# An antibody Fv against a cyanobacterial IS200/IS605 family transposase

The target is an IS200/IS605 family transposase from Cyanobacteriota. All structures and outcomes here are computed, not measured.

Target sequence: MKYSLNKGRSCVYKISLHLVFVTKYRKCAITPEMLEVMEECMGSICEGMECQLEEFNGEADHVHLLVDLSPKVAPSVLVNSLKSVSSRKMRQQFGKHLSQFYWGKPQFWSKAYCAVSTGGAPMRVVKRYIQNQDTPLAPPNHRFGRGMRG

Starting design: VH: EVQLVESGGGVVQPGRSLRLSCAASGFTFGNARMHWVRQAPGKGLEWVAVISTYSTLTYYADSVKGRFTISRDNSKSTLYLQMNNLRAEDTAVYYCARQERNYGFGFTRTANYLDYWGQGTLVTVSS VL: QSVLTQPPSVSAAPGQKVTISCSGSSSKLGIRRMSWYQQLPGTAPKLLIYDNNKRPSGIPDRFSGSKSGTSATLGITGLQTGDEADYYCGTYDASTSSIVFGGGTKLTVL

Predicted structure:
Amino acid sequence: MKYSLNKGRSCVYKISLHLVFVTKYRKCAITPEMLEVMEECMGSICEGMECQLEEFNGEADHVHLLVDLSPKVAPSVLVNSLKSVSSRKMRQQFGKHLSQFYWGKPQFWSKAYCAVSTGGAPMRVVKRYIQNQDTPLAPPNHRFGRGMRG
Amino acid sequence: EVQLVESGGGVVQPGRSLRLSCAASGFTFGNARMHWVRQAPGKGLEWVAVISTYSTLTYYADSVKGRFTISRDNSKSTLYLQMNNLRAEDTAVYYCARQERNYGFGFTRTANYLDYWGQGTLVTVSS
Amino acid sequence: QSVLTQPPSVSAAPGQKVTISCSGSSSKLGIRRMSWYQQLPGTAPKLLIYDNNKRPSGIPDRFSGSKSGTSATLGITGLQTGDEADYYCGTYDASTSSIVFGGGTKLTVL
Repeated sequence: MKYSLNKGRSCVYKISLHLVFVTKYRKCAITPEMLEVMEECMGSICEGMECQLEEFNGEADHVHLLVDLSPKVAPSVLVNSLKSVSSRKMRQQFGKHLSQFYWGKPQFWSKAYCAVSTGGAPMRVVKRYIQNQDTPLAPPNHRFGRGMRG
Repeated sequence: EVQLVESGGGVVQPGRSLRLSCAASGFTFGNARMHWVRQAPGKGLEWVAVISTYSTLTYYADSVKGRFTISRDNSKSTLYLQMNNLRAEDTAVYYCARQERNYGFGFTRTANYLDYWGQGTLVTVSS
Repeated sequence: QSVLTQPPSVSAAPGQKVTISCSGSSSKLGIRRMSWYQQLPGTAPKLLIYDNNKRPSGIPDRFSGSKSGTSATLGITGLQTGDEADYYCGTYDASTSSIVFGGGTKLTVL
């Protein structure tokens, strides 16, 4: 395992996590404005949990995060907070826009996520995960749009 | 070559307004967050305001909130600071500064620092 | 909210080493990355150190940075008279998208 080391009293450690979140039904719902709010929101969540958001990027249907994880924090706890809080923030601030994709339902992220620790070939795994995501059949909606992007 | 050039400073009376501009060149302006930082004569640096690349996020220091407005025009690569109801304590050199987004391996990150600064424009508020 | 404390001044002779400290009381500073800025007399600040210990291109390796807990240190070896400047630490607060600066340290090279 290859980590950039942090000094502790009895050990030196670092844990980094590559995360990918995909929109529910793989809708192209994410705009550049939404990405700005997401980056700030997720950065703040990470700091509140003694973690650090190192990298953030996104496309219309997914986001990538690199997070330096505090050893005190279970990855699943961090992921749950990142997804739930950011979903709420997106619905609060961009709810009118999101109604085109989710018909007013409280949905944003797919339940599944990709998490890869450092030291492997994370880009290859992340790319495969994204390629394997399918768009489920959407309910009828006269506001249904495609290609929403920055 | 990255360049940031501030303008619009001058001497004004308390209660008046000024608008500062910062002309940017040598980089993709629309990819960077932009800040104003000021420095009163003989004093340290004081962060003033930030605006995100798409202007979705703006934040202000408590000392200027409600009086100053940061804005940008990406088509002109220009950052602005509208300063209303100026006070003597606003007397400072005002710098614009870039918070770039670096593209890493497969990822984009927003820097945790201000990598380029303009030379500043002096605002003097006095009777 | 966060306050970064620096000594108001430090001095050393040419060729010597000097360190400048920067510390804060907020526990969040333990995970935040520190930056350092050099302001030569009559000029704008310039980025000197980022991400606690990294140098931008063009900054000589006699400038170094380190961080332990909520304290950061700028080290300057082989002092030159041209190093006489004000030095500021700074950190980014992701929750408010703001930069918090230390009060600055005046370096005098005697």

HC and LC mark the binder's heavy and light chains, numbered sequentially rather than by an antibody scheme.

The starting design sits on an acidic surface. In CDR-H2, HC S52, T53, Y54 and T56 hydrogen-bond to E36 on a target helix, while HC L57 and Y59 cover target E40. In CDR-H3, HC R101 and T110 engage target E39, and HC T108 pairs backbone to backbone with F56 on a target strand. LC R32 forms a salt bridge with target E47, and LC R33 with target E54 and D68.

Each variant is built on, and compared with, the best design so far: the incumbent.

## Variant 1

Introduced together, HC T56V and HC N112R improve the predicted affinity. In CDR-H2, V56 gives up a hydrogen bond to target E36 but packs against E33 and E36. In CDR-H3, N112 only grazes target Q52, whereas the longer, positive R112 hydrogen-bonds to Q52 and the L53 backbone and forms a salt bridge with E54.

That charge pairing plausibly helps, though the pose also shifts and neither change is tested alone. Both are carried forward.

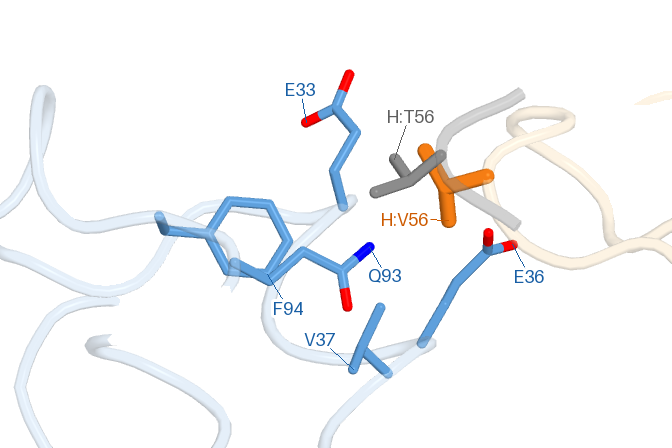
HC T56V near target E33, E36 and V37, with the old side chain gray, the new one orange and target residues blue. These views use one predicted model apiece and draw its polar contacts as dashes; the text follows the consensus of the predictions, so the two can differ.

## Variant 2

As I read the prediction, HC N31V with HC S52Y is a large loss for binding. N31, in CDR-H1, has no lasting target contact, while S52 hydrogen-bonds to target E36. The variant cannot be placed on the target with confidence. Tyrosine may be too bulky for the cluster around E36, but that is a guess. The incumbent stays.

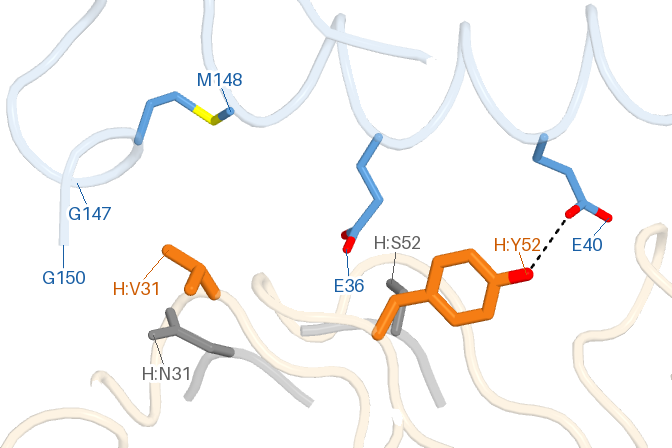
HC S52Y and HC N31V, with target E36, E40 and M148.

## Variant 3

Change: HC T110L. Predicted verdict: stabilizing for binding. Leucine cannot make threonine's hydrogen bond to target E39 and hardly reaches that residue. The pose shifts, and the backbones of HC F105, G106 and F107 gain hydrogen bonds to target E55, while several contacts go, including the salt bridge from LC R33 to target D68.

The benefit therefore seems indirect, a reseating of CDR-H3 against the strand. L110 joins the incumbent.

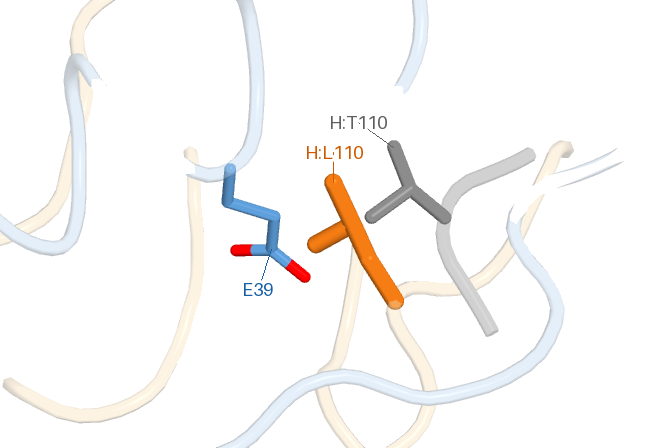
HC T110L beside target E39.

## Variant 4

With HC V56P and HC F105L, the modelled affinity is compromised. P56 keeps the packing on target E33 and E36 and adds V37. L105 keeps its backbone bond to target E55 but loses the ring's contacts with M123, V126, K127 and I130. Proline could strain CDR-H2, or leucine could suit CDR-H3 poorly; the pair does not separate these possibilities. Neither is kept.

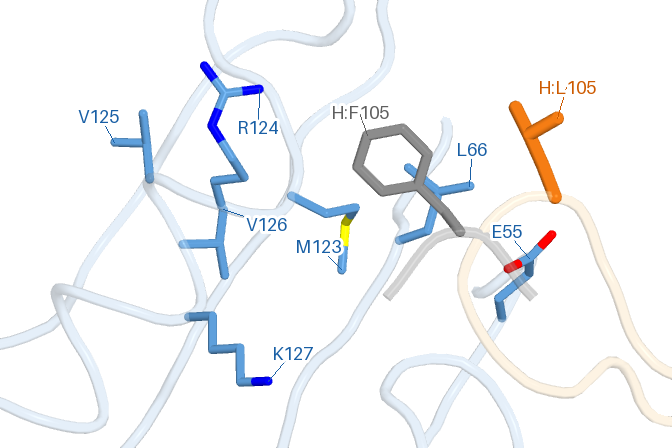
HC F105L with target E55, M123, V126 and K127.

## Variant 5

To my eye, HC Y54L, HC F105S and LC I31R add up to a predicted gain. L54 preserves tyrosine's contacts with target P32, E33 and E36. S105 sheds the hydrophobic packing but adds a side-chain hydrogen bond to target E55, so a large residue is apparently dispensable here.

In CDR-L1, I31 packs on target E47 and E50 and bonds to Q52 through its backbone. R31 instead forms a salt bridge with D68, bonds to the E50 backbone and lies against E50 and S70. The three changes share the credit, and all are carried forward.

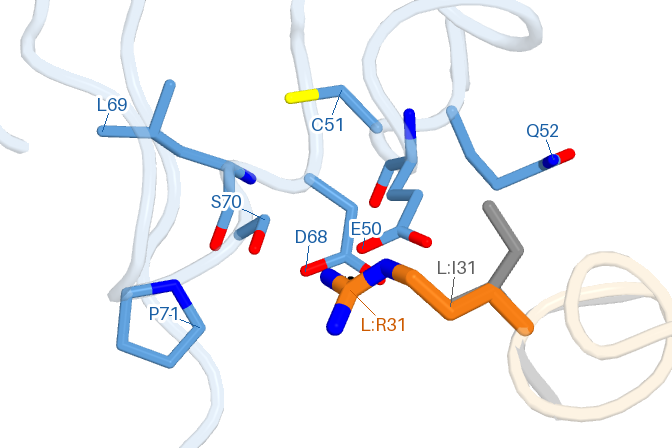
LC I31R near target E50, D68 and S70, with the old binder overlaid on the new pose.

## Variant 6

Change: LC N53S. Computed verdict: neutral for binding. Neither residue holds a contact with the target from this CDR-L2 position, which fits the result. The incumbent stays.

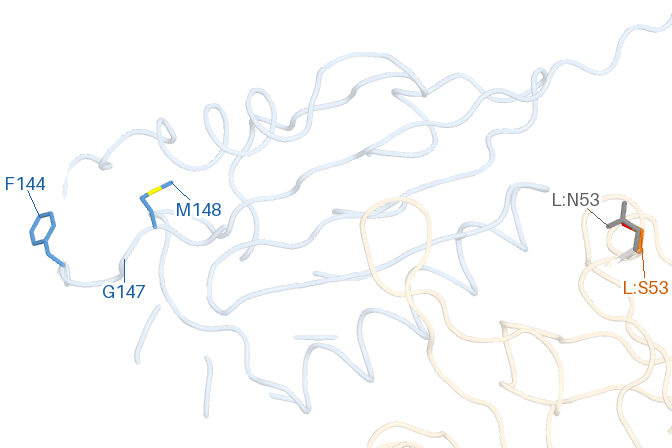
LC N53S with target F144, G147 and M148.

## Variant 7

Introducing HC N31D, HC T108S and LC S97K sharply lowers the predicted affinity. Position 31 remains out of contact, and S108 retains threonine's bonds to the target F56 backbone. In CDR-L3, K97 turns a glancing contact with target E40 into a salt bridge.

These local effects look harmless, but HC S105 and F107 lose their hydrogen bonds to target E55. That may be the cost, though I cannot assign it to one change. All three are dropped.

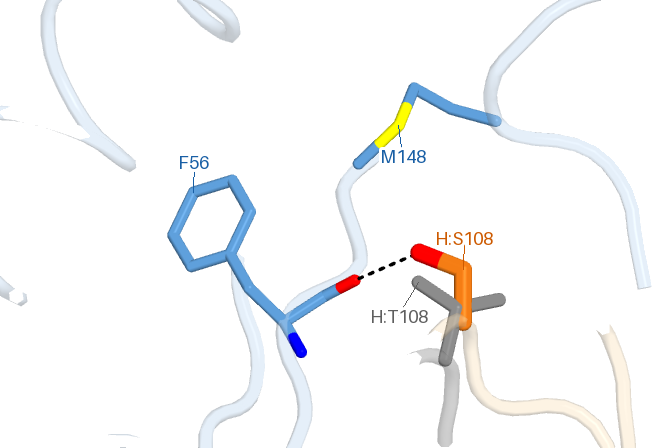
HC T108S near target F56 and M148, with the old binder overlaid on the new pose.

## Variant 8

I read HC R101K as a predicted loss for binding. Lysine keeps the salt bridge to target E39, yet HC S105 and F107 again lose their bonds to target E55. Charge alone seems insufficient: arginine's broad guanidinium group may help hold CDR-H3 in position. R101 stays.

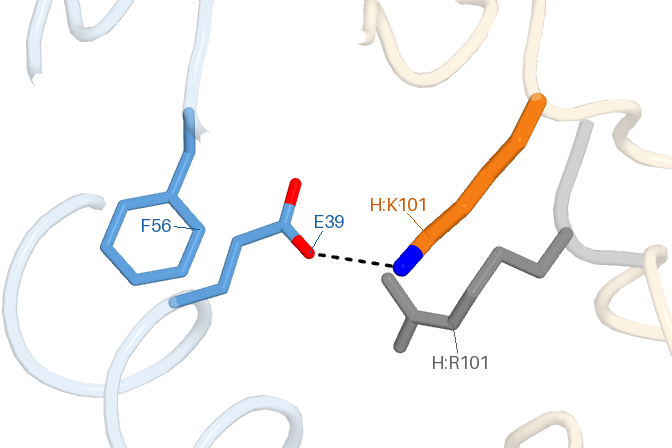
HC R101K beside target E39 and F56.

## Variant 9

Changes: HC R101N and LC R33N. Predicted verdict: strongly destabilizing. Neither short, neutral asparagine keeps a target contact, so the salt bridges to target E39 and E54 both disappear. The bonds from HC S105 and F107 to target E55 go too. Removing two positive partners from an acidic surface is a likely cause, though their shares are unknown. Both arginines remain.

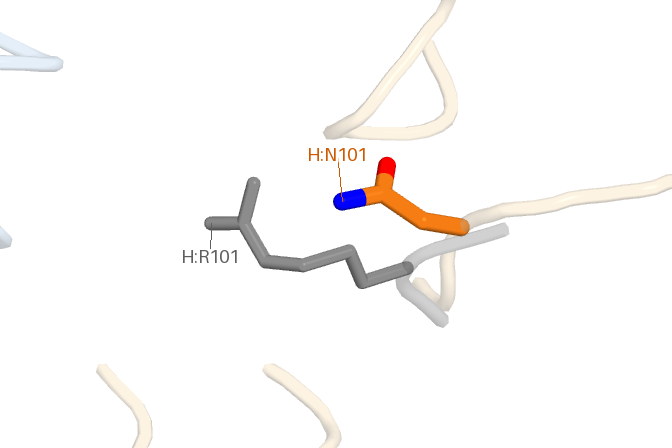
HC R101N, with the old binder overlaid on the new pose and no target residue close enough to draw.

## Variant 10

With HC T108D and LC S95Y, the computed affinity falls steeply. D108 loses the pairing with target F56 and only brushes the strand, and the same bonds to target E55 break. In CDR-L3, Y95 extends serine's packing on target S44 to E47. I suspect the aspartate, which puts a negative charge near E55, but it is not tested alone. The incumbent stays.

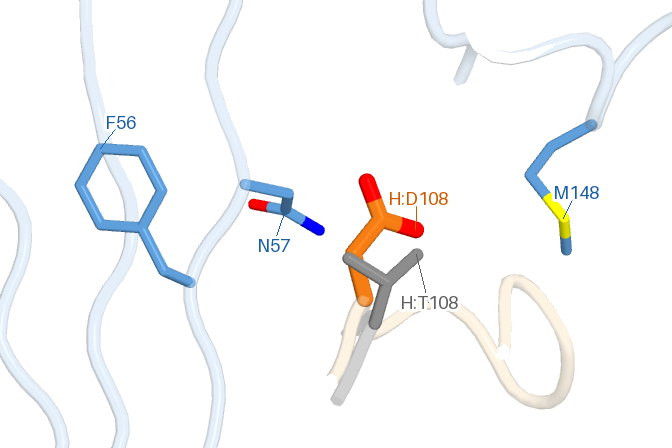
HC T108D near target F56, N57 and M148, with the old binder overlaid on the new pose.

## Variant 11

The way I see it, LC R31S is a non-event for predicted binding. Arginine's contacts with target E50, D68 and S70 give way to a hydrogen bond and packing with Q52, while LC S27 picks up a bond to target E50. These may compensate, and the D68 salt bridge looks optional. R31 is retained.

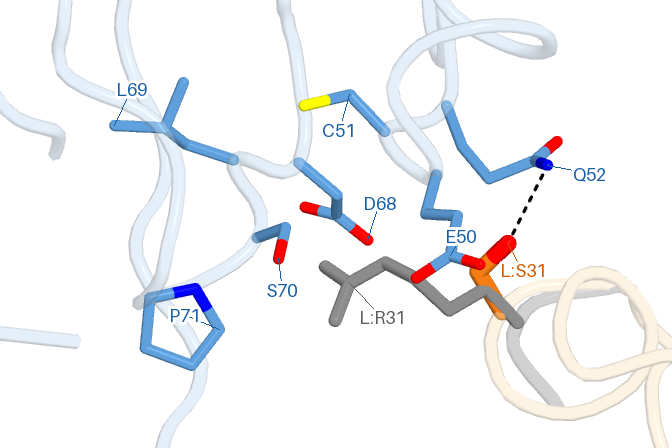
LC R31S among target E50, Q52, D68 and S70.

## Variant 12

Change: LC D93Y. Modelled verdict: neutral. Tyrosine removes a negative charge close to target E47 but makes scant contact itself. Either the repulsion is mild or the ring offsets the relief. D93 stays.

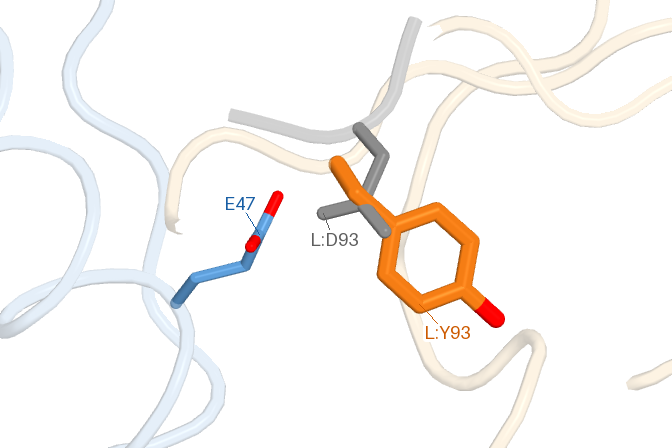
LC D93Y beside target E47.

## Variant 13

Introduced together, HC F107Y and LC N53M leave the predicted affinity conserved. Y107 keeps the ring's packing on target H18, E55, N57 and H64, loses L66, and adds hydrogen bonds to both histidines. M53, like asparagine, stays out of contact. The new bonds may merely repay the cost of taking a hydroxyl out of water. Neither change is adopted.

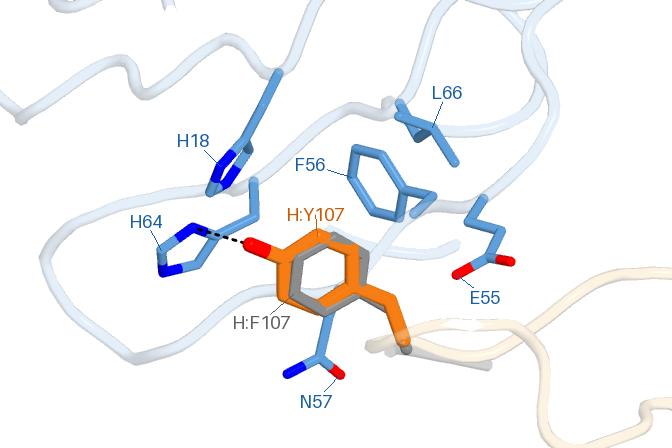
HC F107Y among target H18, E55, N57 and H64.

## Variant 14

By my reading, HC S55N is a loss for modelled binding. Both residues sit at the fringe of target E36, so local contacts do not explain it. The bonds from HC S105 and F107 to target E55 vanish again, though how a CDR-H2 change would disturb them is unclear. S55 stays.

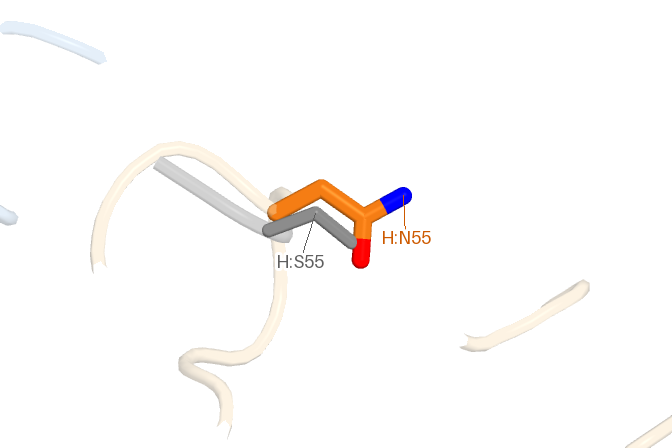
HC S55N, with no target residue close enough to draw.

## Variant 15

Change: LC S95G. Predicted verdict: neutral. Serine's packing on target S44 gives way to faint contacts with E40, S44 and E47, suggesting that this side chain contributes little. The incumbent stays.

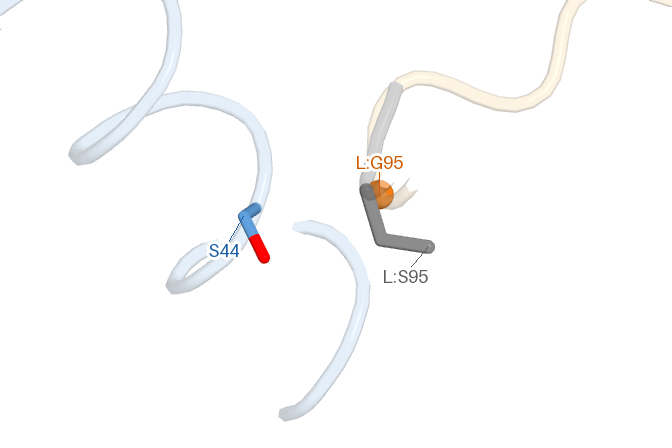
LC S95G beside target S44.

## Variant 16

Combining HC A32S, HC L57V and LC G30Q improves the predicted affinity. The CDR-H1 and CDR-L1 positions make no lasting target contact before or after, and V57 packs on target V37 and E40 as leucine does. Nearby, LC S27 gains a hydrogen bond to target E50, while LC R31 leaves E50 and packs on D68. These contacts offer no clear explanation for the gain. All three changes are kept.

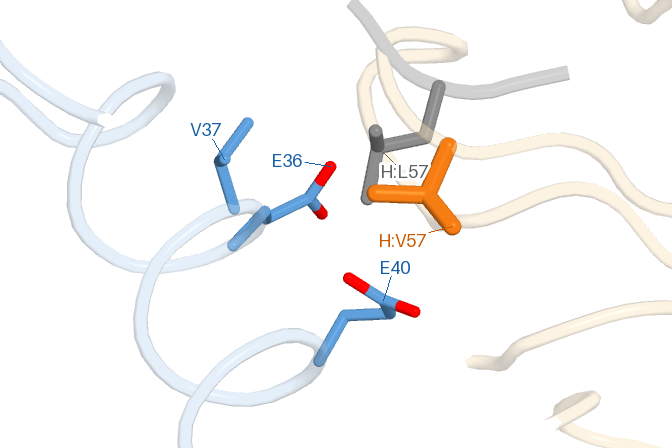
HC L57V near target E36, V37 and E40.

## The final design

Variant 16 is the best overall, with a confidently modelled interface and much better predicted binding than the start. It carries HC A32S, Y54L, T56V, L57V, F105S, T110L and N112R, plus LC G30Q and I31R.

Final design: VH: EVQLVESGGGVVQPGRSLRLSCAASGFTFGNSRMHWVRQAPGKGLEWVAVISTLSVVTYYADSVKGRFTISRDNSKSTLYLQMNNLRAEDTAVYYCARQERNYGSGFTRLARYLDYWGQGTLVTVSS VL: QSVLTQPPSVSAAPGQKVTISCSGSSSKLQRRRMSWYQQLPGTAPKLLIYDNNKRPSGIPDRFSGSKSGTSATLGITGLQTGDEADYYCGTYDASTSSIVFGGGTKLTVL

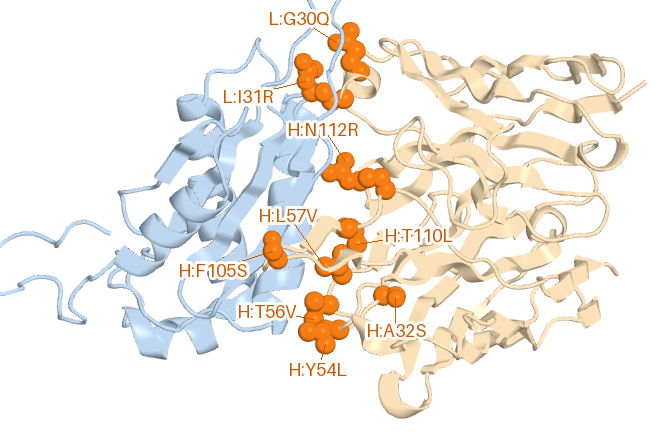
The whole final complex, with the target pale blue, the binder pale orange and side chains that differ from the start as orange spheres.

## What this target wants

On the target helix, the predictions favor small hydroxyl side chains at HC 52 and 53 for E36, tyrosine at HC 59 for E40, and aliphatic residues at HC 54, 56 and 57 for packing.

Across the acidic surface, they favor arginines: HC R101 for target E39, HC R112 for Q52 through E54, LC R32 for E47 and LC R33 for E54. Even lysine falls short at HC 101.

Along the strand, they favor an aromatic ring at HC 107, threonine at HC 108 pairing with target F56, and leucine over threonine at HC 110. Lost CDR-H3 hydrogen bonds to target E55 repeatedly accompany weaker predicted binding, although the final design meets E55 mainly through packing by HC F107 and R109.

LC 31, 53, 93 and 95 tolerate the substitutions tried alone. The predictions argue against replacing HC R101 or putting asparagine at HC 55. On evidence from combined changes only, they also disfavor bulk at HC 52, proline at HC 56, negative charge at HC 108 and losing the positive charge at LC 33.